Designing a minibinder against a DUF192 protein

The starting design is a 65-residue minibinder that lays its first strand alongside a strand of the target, a DUF192 domain-containing protein from Comamonadaceae.

Target sequence: MHRIDAQVAADPVQRELGLMYRRYMPKNEGMLFVFERPTIQCFWMRNTVLPLTVAFVAEDGTIVQFADMEPLSNRSHCSRVAVRYVLEMHQGWFAQRGIREGMRIHGGPFDP

Starting design: MEIRLKPFDKKFAYDDAKFYLLTLAGMKLTEEEIKEKYEKFKESYKKNGIKAILDFMDETEKELE

Predicted structure:
């Protein structure tokens, strides 16, 4: 069982700040970005020095897409479909644990 | 896999901005400039919350280009 401890970024300012300028994050911690409605989500690494992987997550907790993002890059990584949740973890966190697209996250907002 | 949620850590974000000022950015500023920027940051944070962190970091980075 893999466990994630995620800070919630639910308002626009929290989502914009995200993990910018963060110098350290515990191995199993990340940030869950929560949007009011499913939309195409675009993420970048502006002012973000920690290497991150984003998972674009459906409402039932299914990971629909991953993107590895280069530190300090303004390149946008956008979801292929509308999603309401985006999870940022340390880059490689999912791959090192064999977690692939199609797998489900349980708990948090994904519990019935 | 299982996710557990916790609140956005405002204190940690505030401390990162302060650390940046007192160390990396502060190496290029006088003590008076550091004090002035820190006081402005504290006042902005009282008024605007974490948005002050975004504004502070953007302004400071532009000034140090």
């Amino acid at each position: 069982m893999h466990r994630i401890d995620a800070q919630v970024a639910a308002d626009p300012v929290q989502r914009e700040l995200g993990l910018m300028y963060r110098r350290y994050m515990p191995k199993n911690e990340g940030m869950l970005f929560v949007f009011e409605r499913p939309t195409i989500q675009c993420f970048w690494m502006r002012n973000t020095v920690l290497p991150l992987t984003v998972a674009f997550v459906a409402e039932d907790g299914t990971i629909v897409q991953f993107a590895d993002m280069e530190p300090l890059s303004n390149r946008s990584h956008c979801s292929r479909v509308a999603v309401r949740y985006v999870l940022e973890m340390h880059q490689g966190w999912f791959a090192q644990r064999g977690i692939r697209e199609g797998m489900r996250i349980h708990g948090g907002p994904f519990d019935p | 896999m299982e996710i557990r949620l916790k609140p956005f850590d405002k204190k940690f974000a505030y401390d990162d901005a302060k650390f940046y000022l007192l160390t990396l950015a502060g190496m290029k500023l006088t003590e008076e400039e550091i004090k002035e920027k820190y006081e402005k940051f504290k006042e902005s944070y009282k008024k605007n919350g974490i948005k002050a962190i975004l504004d502070f970091m953007d302004e400071t980075e532009k000034e140090l280009e």

Binder residues M1 to K6 form backbone hydrogen bonds with target H2 to V8 on one side and target H106 and G108 on the other. A loop carrying binder F8 follows. The binder's first helix meets target R22 and R23, while its third lies against the target helix bearing V13 and L17. Every structure described here, and every gain, loss or lack of change in binding, is a computational estimate rather than a measurement.

Trial 1 makes L5I in the binder's strand, where leucine touches target V8, G108 and P109. Should L5I be adopted, the target is predicted to be held about equally tightly. Isoleucine keeps only the V8 contact, suggesting that the others contribute little. The starting design remains the running best.

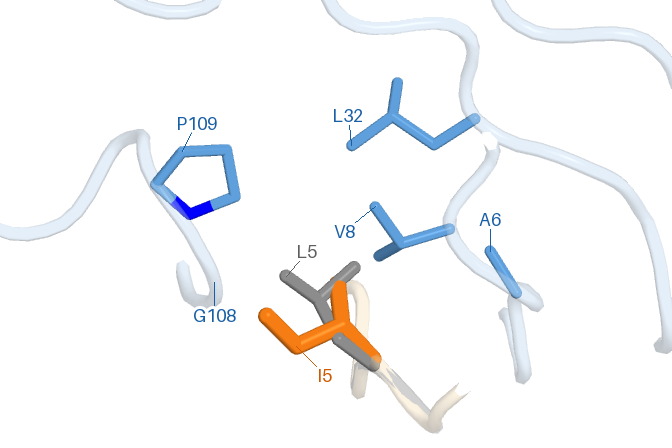
L5I near target V8, G108 and P109, with the old side chain gray, the new one orange and target residues blue. Throughout, dashed lines are the polar contacts of just the one model drawn; the text follows the consensus of the predictions, so the two can differ.

Trial 2 tests F8L/D16Q. Binder F8 nestles among target A9, Q14, L17 and M31, while binder D16, in the first helix, forms salt bridges with target R22 and R23. This binder is computed to bind more weakly than the running best. It cannot be placed reliably on the target, and either the lost ring or the lost charge could be responsible.

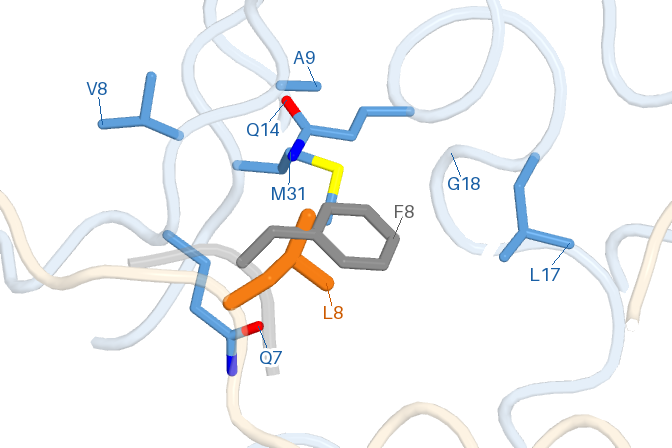
F8L with target A9, Q14, L17 and M31.

Trial 3 makes K6M in the strand. The lysine bonds through its backbone to target A6 and V8, touches Q7 and forms a salt bridge with E29. Provided K6M is present, the binder's hold is expected to stay about the same. Methionine keeps the backbone bonds and lies against target D5, A6, Q7 and E29, so the charge seems dispensable.

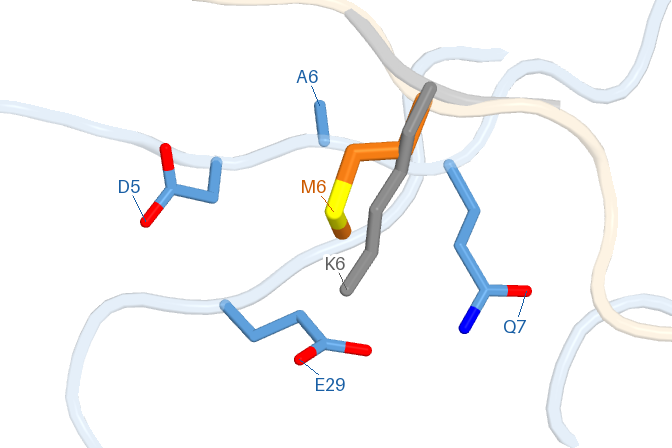
K6M with target D5, A6, Q7 and E29.

Trial 4 makes F8S, replacing the loop's ring between target A9, Q14, L17 and M31. In terms of predicted binding, F8S makes the binder inferior to the running best. No dependable bound structure emerges. A small polar serine presumably cannot fill this largely hydrophobic site.

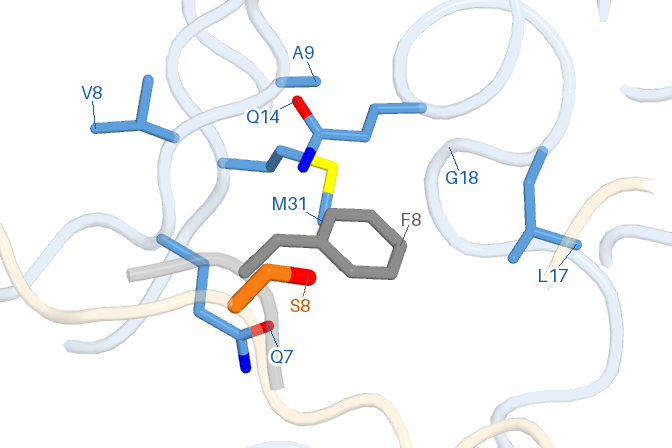
F8S with target A9, Q14, L17 and M31.

Trial 5 tests D15E/I34V, in the first and second helices, where neither residue steadily touches the target. From what the model says, the pair likely enhances binding greatly, and it becomes the running best. The new residues make no steady contact either, but binder F8 now reaches target V8, and binder A17 and L21 reach target Y21. The helices may settle differently, though neither mutation can be credited alone.

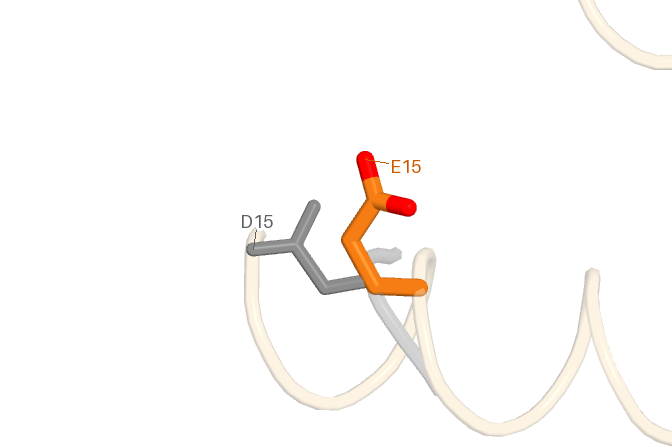
D15E, with no target residue close enough to be drawn.

Trial 6 tests I50G/M57Y in the third helix. Binder I50 rests on target V13, Q14 and L17, and binder M57 on target M20, Y21 and R46. With these mutations, predicted affinity falls sharply, and the binder's placement becomes uncertain. Glycine removes a side chain and tends to destabilize helices, while tyrosine may crowd its site; their effects cannot be separated.

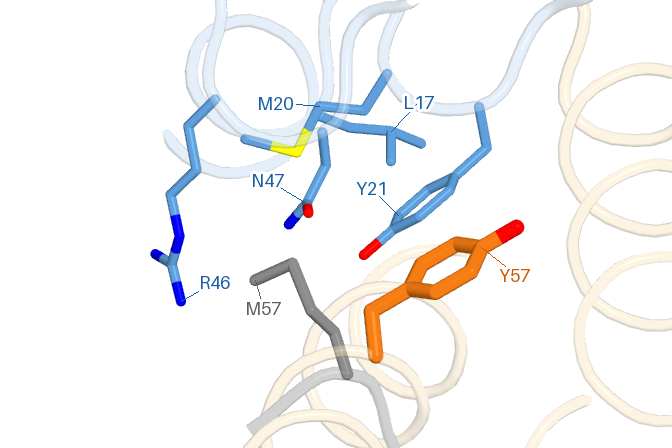
M57Y with target M20, Y21 and R46.

Trial 7 makes I50T alone, at the same contact with target V13, Q14 and L17. Should it be adopted, the target is predicted to be held far more weakly. Threonine reaches only V13, and binder F8 loses target V8. In this design, the larger nonpolar isoleucine probably helps seat the third helix against target L17.

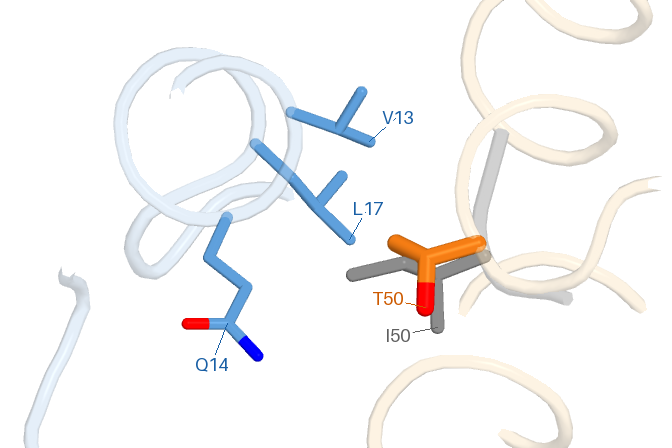
I50T with target V13, Q14 and L17.

Trial 8 tests P7H/L54Y. Binder P7, in the loop, grazes target Q7 and V8, while binder L54, in the third helix, lies against target V13, E16 and L17. This binder is computed to bind much more weakly than the running best. Its bound arrangement is unresolved. Tyrosine may be too bulky between the helices, or losing proline may slacken the loop.

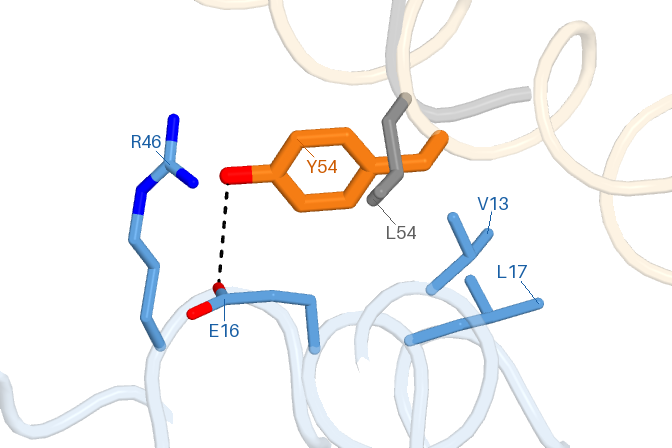
L54Y with target V13, E16 and L17.

Trial 9 makes M57R, where methionine touches target M20, Y21 and R46. Provided M57R is present, the binder's hold is expected to tighten, and the mutation is carried forward. Arginine keeps the Y21 and R46 contacts and forms a salt bridge with target E16, which plausibly offsets the like charge of R46. Binder L5 also gains target P109, and binder I53 gains target Y21.

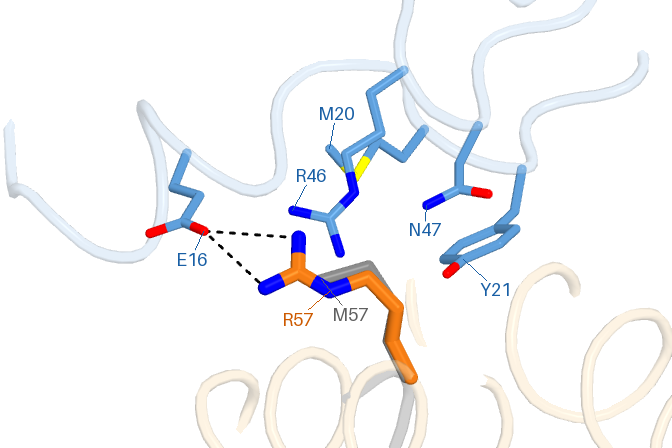
M57R with target E16, Y21 and R46.

Trial 10 tests E2K/D9L. Both residues bond through the backbone, E2 in the strand to target H2 and I4, and D9 in the loop to target Q7. In terms of predicted binding, the pair leaves the binder on par with the running best, and it is not kept. Those bonds survive, probably explaining the tolerance. Binder K10 gains contacts with target L17, G18 and M20 without evident net benefit.

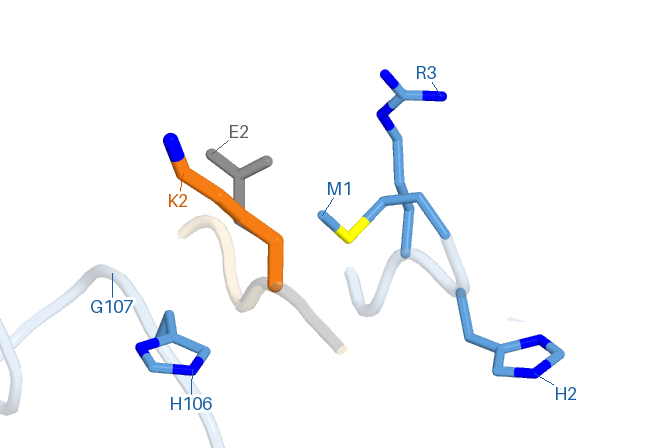
E2K with target H2, R3 and H106.

Trial 11 tests R4E/I53M. Binder R4 pairs its backbone with target I4 and A6 and sits near the positive target R3; binder I53, in the third helix, touches target L17 and Y21. The model says these mutations likely diminish binding. Methionine keeps its neighbors and adds a backbone hydrogen bond to Y21. Glutamate keeps the strand pairing but lies near the negative target D5, so a new repulsion is one possible cause.

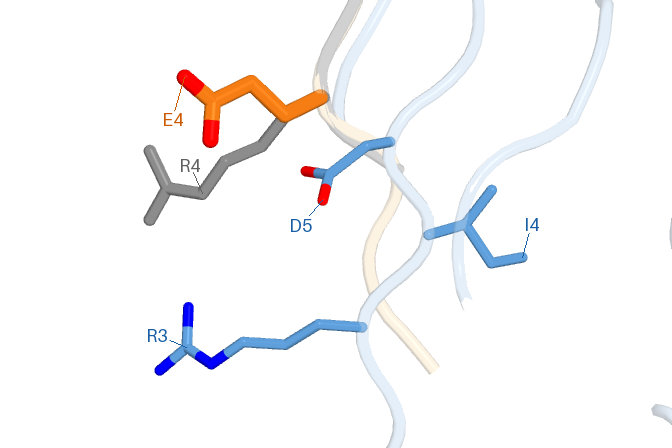
R4E with target R3, I4 and D5.

Trial 12 makes L24I, at a first-helix position with no lasting target contact. With L24I, computed affinity falls. Isoleucine also stays clear of the target, but binder A17 and L21 lose target Y21. Branching close to the backbone suits helices less well and may shift this one.

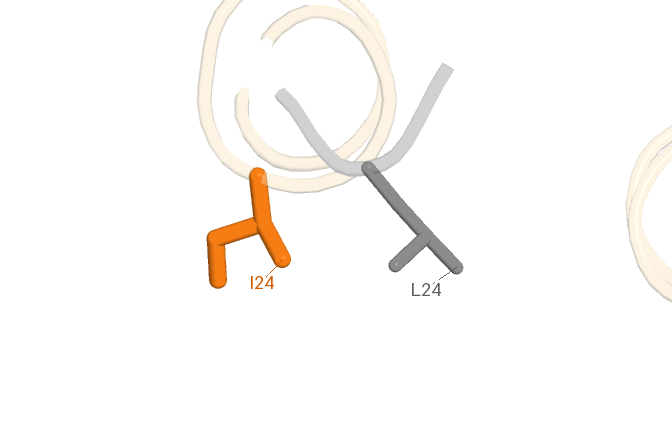
L24I, with the old binder laid onto the new pose and no target residue close enough to be drawn.

Trial 13 tests M1V/L5W in the strand. Binder M1 tucks among target H2, I4, I63, I99 and I105, while binder L5 touches target V8, G108 and P109. Should both be adopted, the target is predicted to be held far more weakly. Valine loses H2 and I63, whereas tryptophan keeps leucine's partners and adds target L32. One site may be underfilled, or the other overfilled.

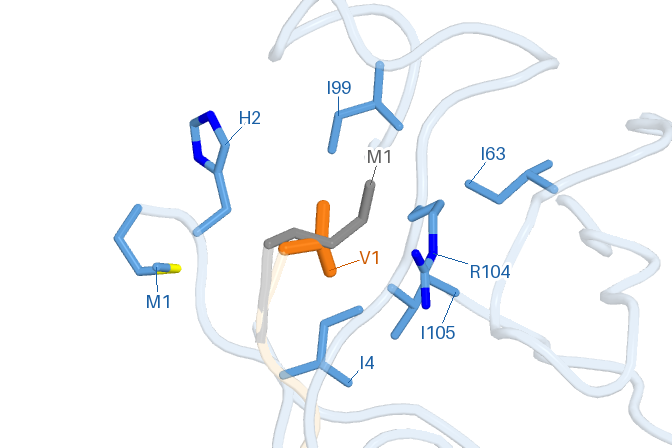
M1V with target H2, I4, I63, I99 and I105.

Trial 14 tests E2D/A13G/L54K. Binder E2 pairs with target H2 and I4, the loop's A13 brushes target L17 and R22, and binder L54 rests on target E16 and L17. This binder is computed to bind far more weakly than the running best. Aspartate preserves the pairing and glycine makes no steady contact, while both the new lysine and binder F8 miss target L17. Uncovering that leucine is a plausible cost, as is a more flexible loop.

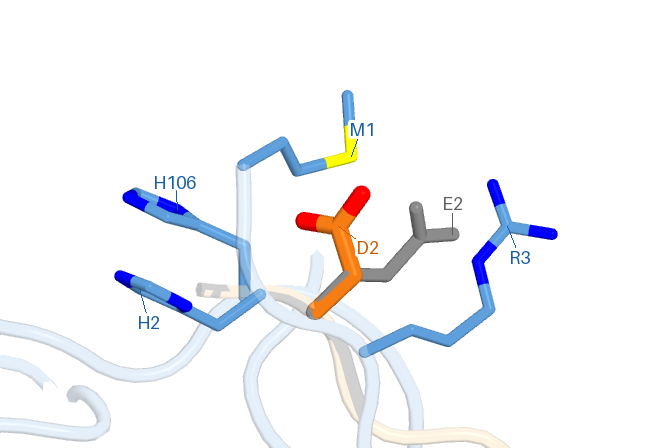
E2D with target H2, R3 and H106.

Trial 15 tests A17L/F19I/Y20F in the first helix, where A17 and Y20 touch target Y21 and F19 touches target R23. Provided all three are present, the binder's hold is expected to loosen greatly. Positions 19 and 20 keep their partners, but the new leucine and binder D16 and L21 all lose target Y21. The helix may sit less snugly, though no single mutation can be blamed.

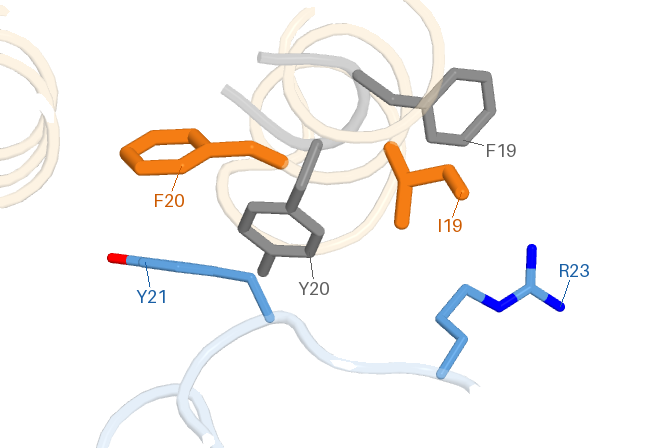
Y20F and F19I with target Y21 and R23.

Trial 16 makes D58N in the third helix, where aspartate forms a salt bridge with target R46. From what the model says, D58N likely diminishes binding. Asparagine only skims R46, and binder L21 and R57 lose target Y21. The negative charge may be especially useful here because binder R57 puts another positive charge beside R46.

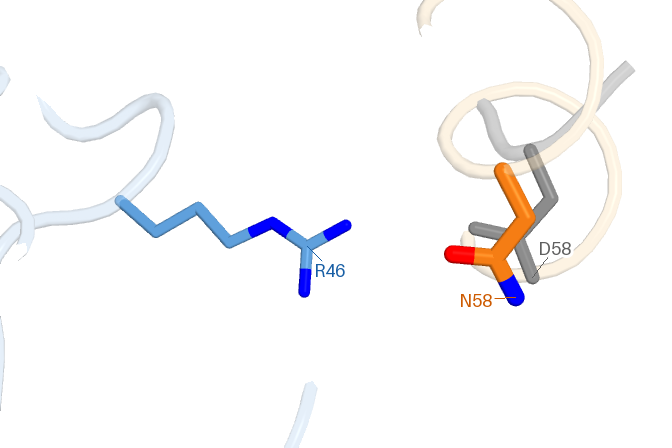
D58N with target R46.

Trial 17 tests K11E/A13T/R57M. In the loop, K11 has no steady contact and A13 lightly touches target L17 and R22; binder R57 bridges to target E16 and lies against Y21 and R46. With these mutations, predicted affinity rises, giving a new running best. Binder E11 makes a backbone hydrogen bond to target Y21, T13 has no steady partner, and the restored methionine touches target M20, Y21 and N47. Binder D9 gains a salt bridge with target R22. Since arginine alone had improved on methionine, the loop mutations may supply the gain, but their shares are unknown.

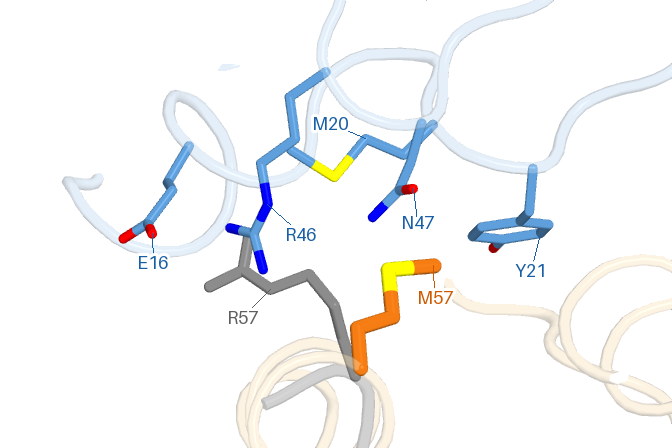
R57M with target E16, M20, Y21, R46 and N47.

Trial 18 tests I50T/D58N. Binder I50 now touches target V13 and Q14, and binder D58 still bridges to target R46. Judged by predicted binding, the pair is on par with the running best and is not kept. Threonine retains V13, and asparagine hydrogen-bonds to R46. Each mutation hurt earlier, so context seems to matter: here I50 has no contact with target L17 to lose, and position 57 is uncharged.

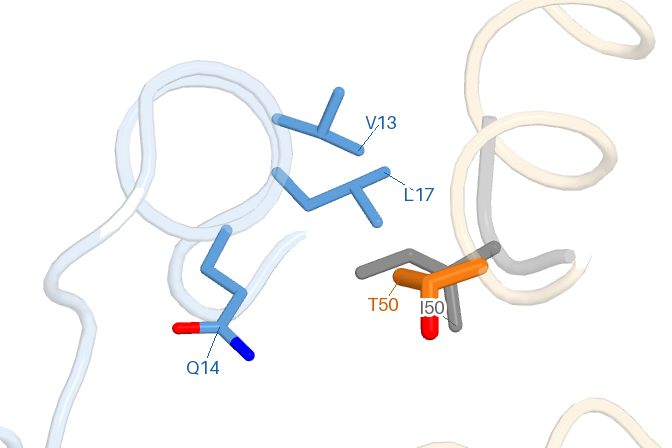
I50T with target V13, Q14 and L17.

The overall best is the design from trial 17, which differs from the start by K11E/A13T/D15E/I34V. It is predicted to bind far better than the start, with a confidently modelled interface.

Final design: MEIRLKPFDKEFTYEDAKFYLLTLAGMKLTEEEVKEKYEKFKESYKKNGIKAILDFMDETEKELE

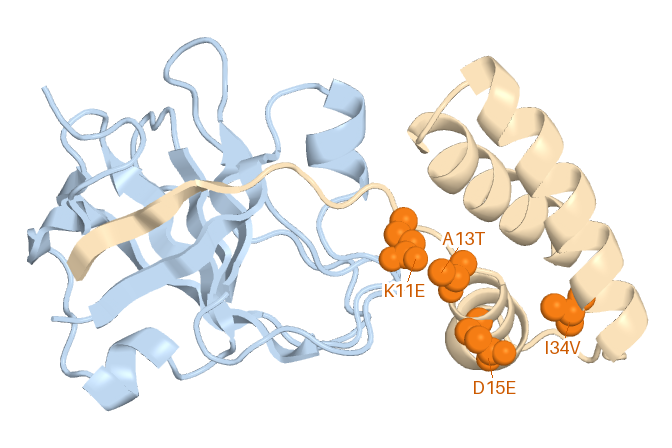
The final complex, with the target pale blue, the binder pale orange and side chains that differ from the start as orange spheres.

The predictions favor a binder strand that pairs with the target's backbone and turns M1, I3 and L5 toward its hydrophobic residues. Isoleucine serves at position 5, and positions 2 and 6 can tolerate changes of charge. Binder F8 appears best left large and aromatic, with nonpolar I50, I53 and L54 covering the target surface around V13, L17 and Y21, although position 50 accepts threonine in one setting. Position 57 suits a long, flexible methionine or arginine. Acidic binder residues D9, D16, D58 and E61 complement target R22, R23 and R46.

The predictions argue against shrinking binder F8 and, less certainly because the mutations came in groups, against shortening M1, tryptophan at 5, an acid at 4, or tyrosine or lysine at 54. They also favor care with helix positions that never steadily touch the target, keeping E15 and V34 together and leucine at 24.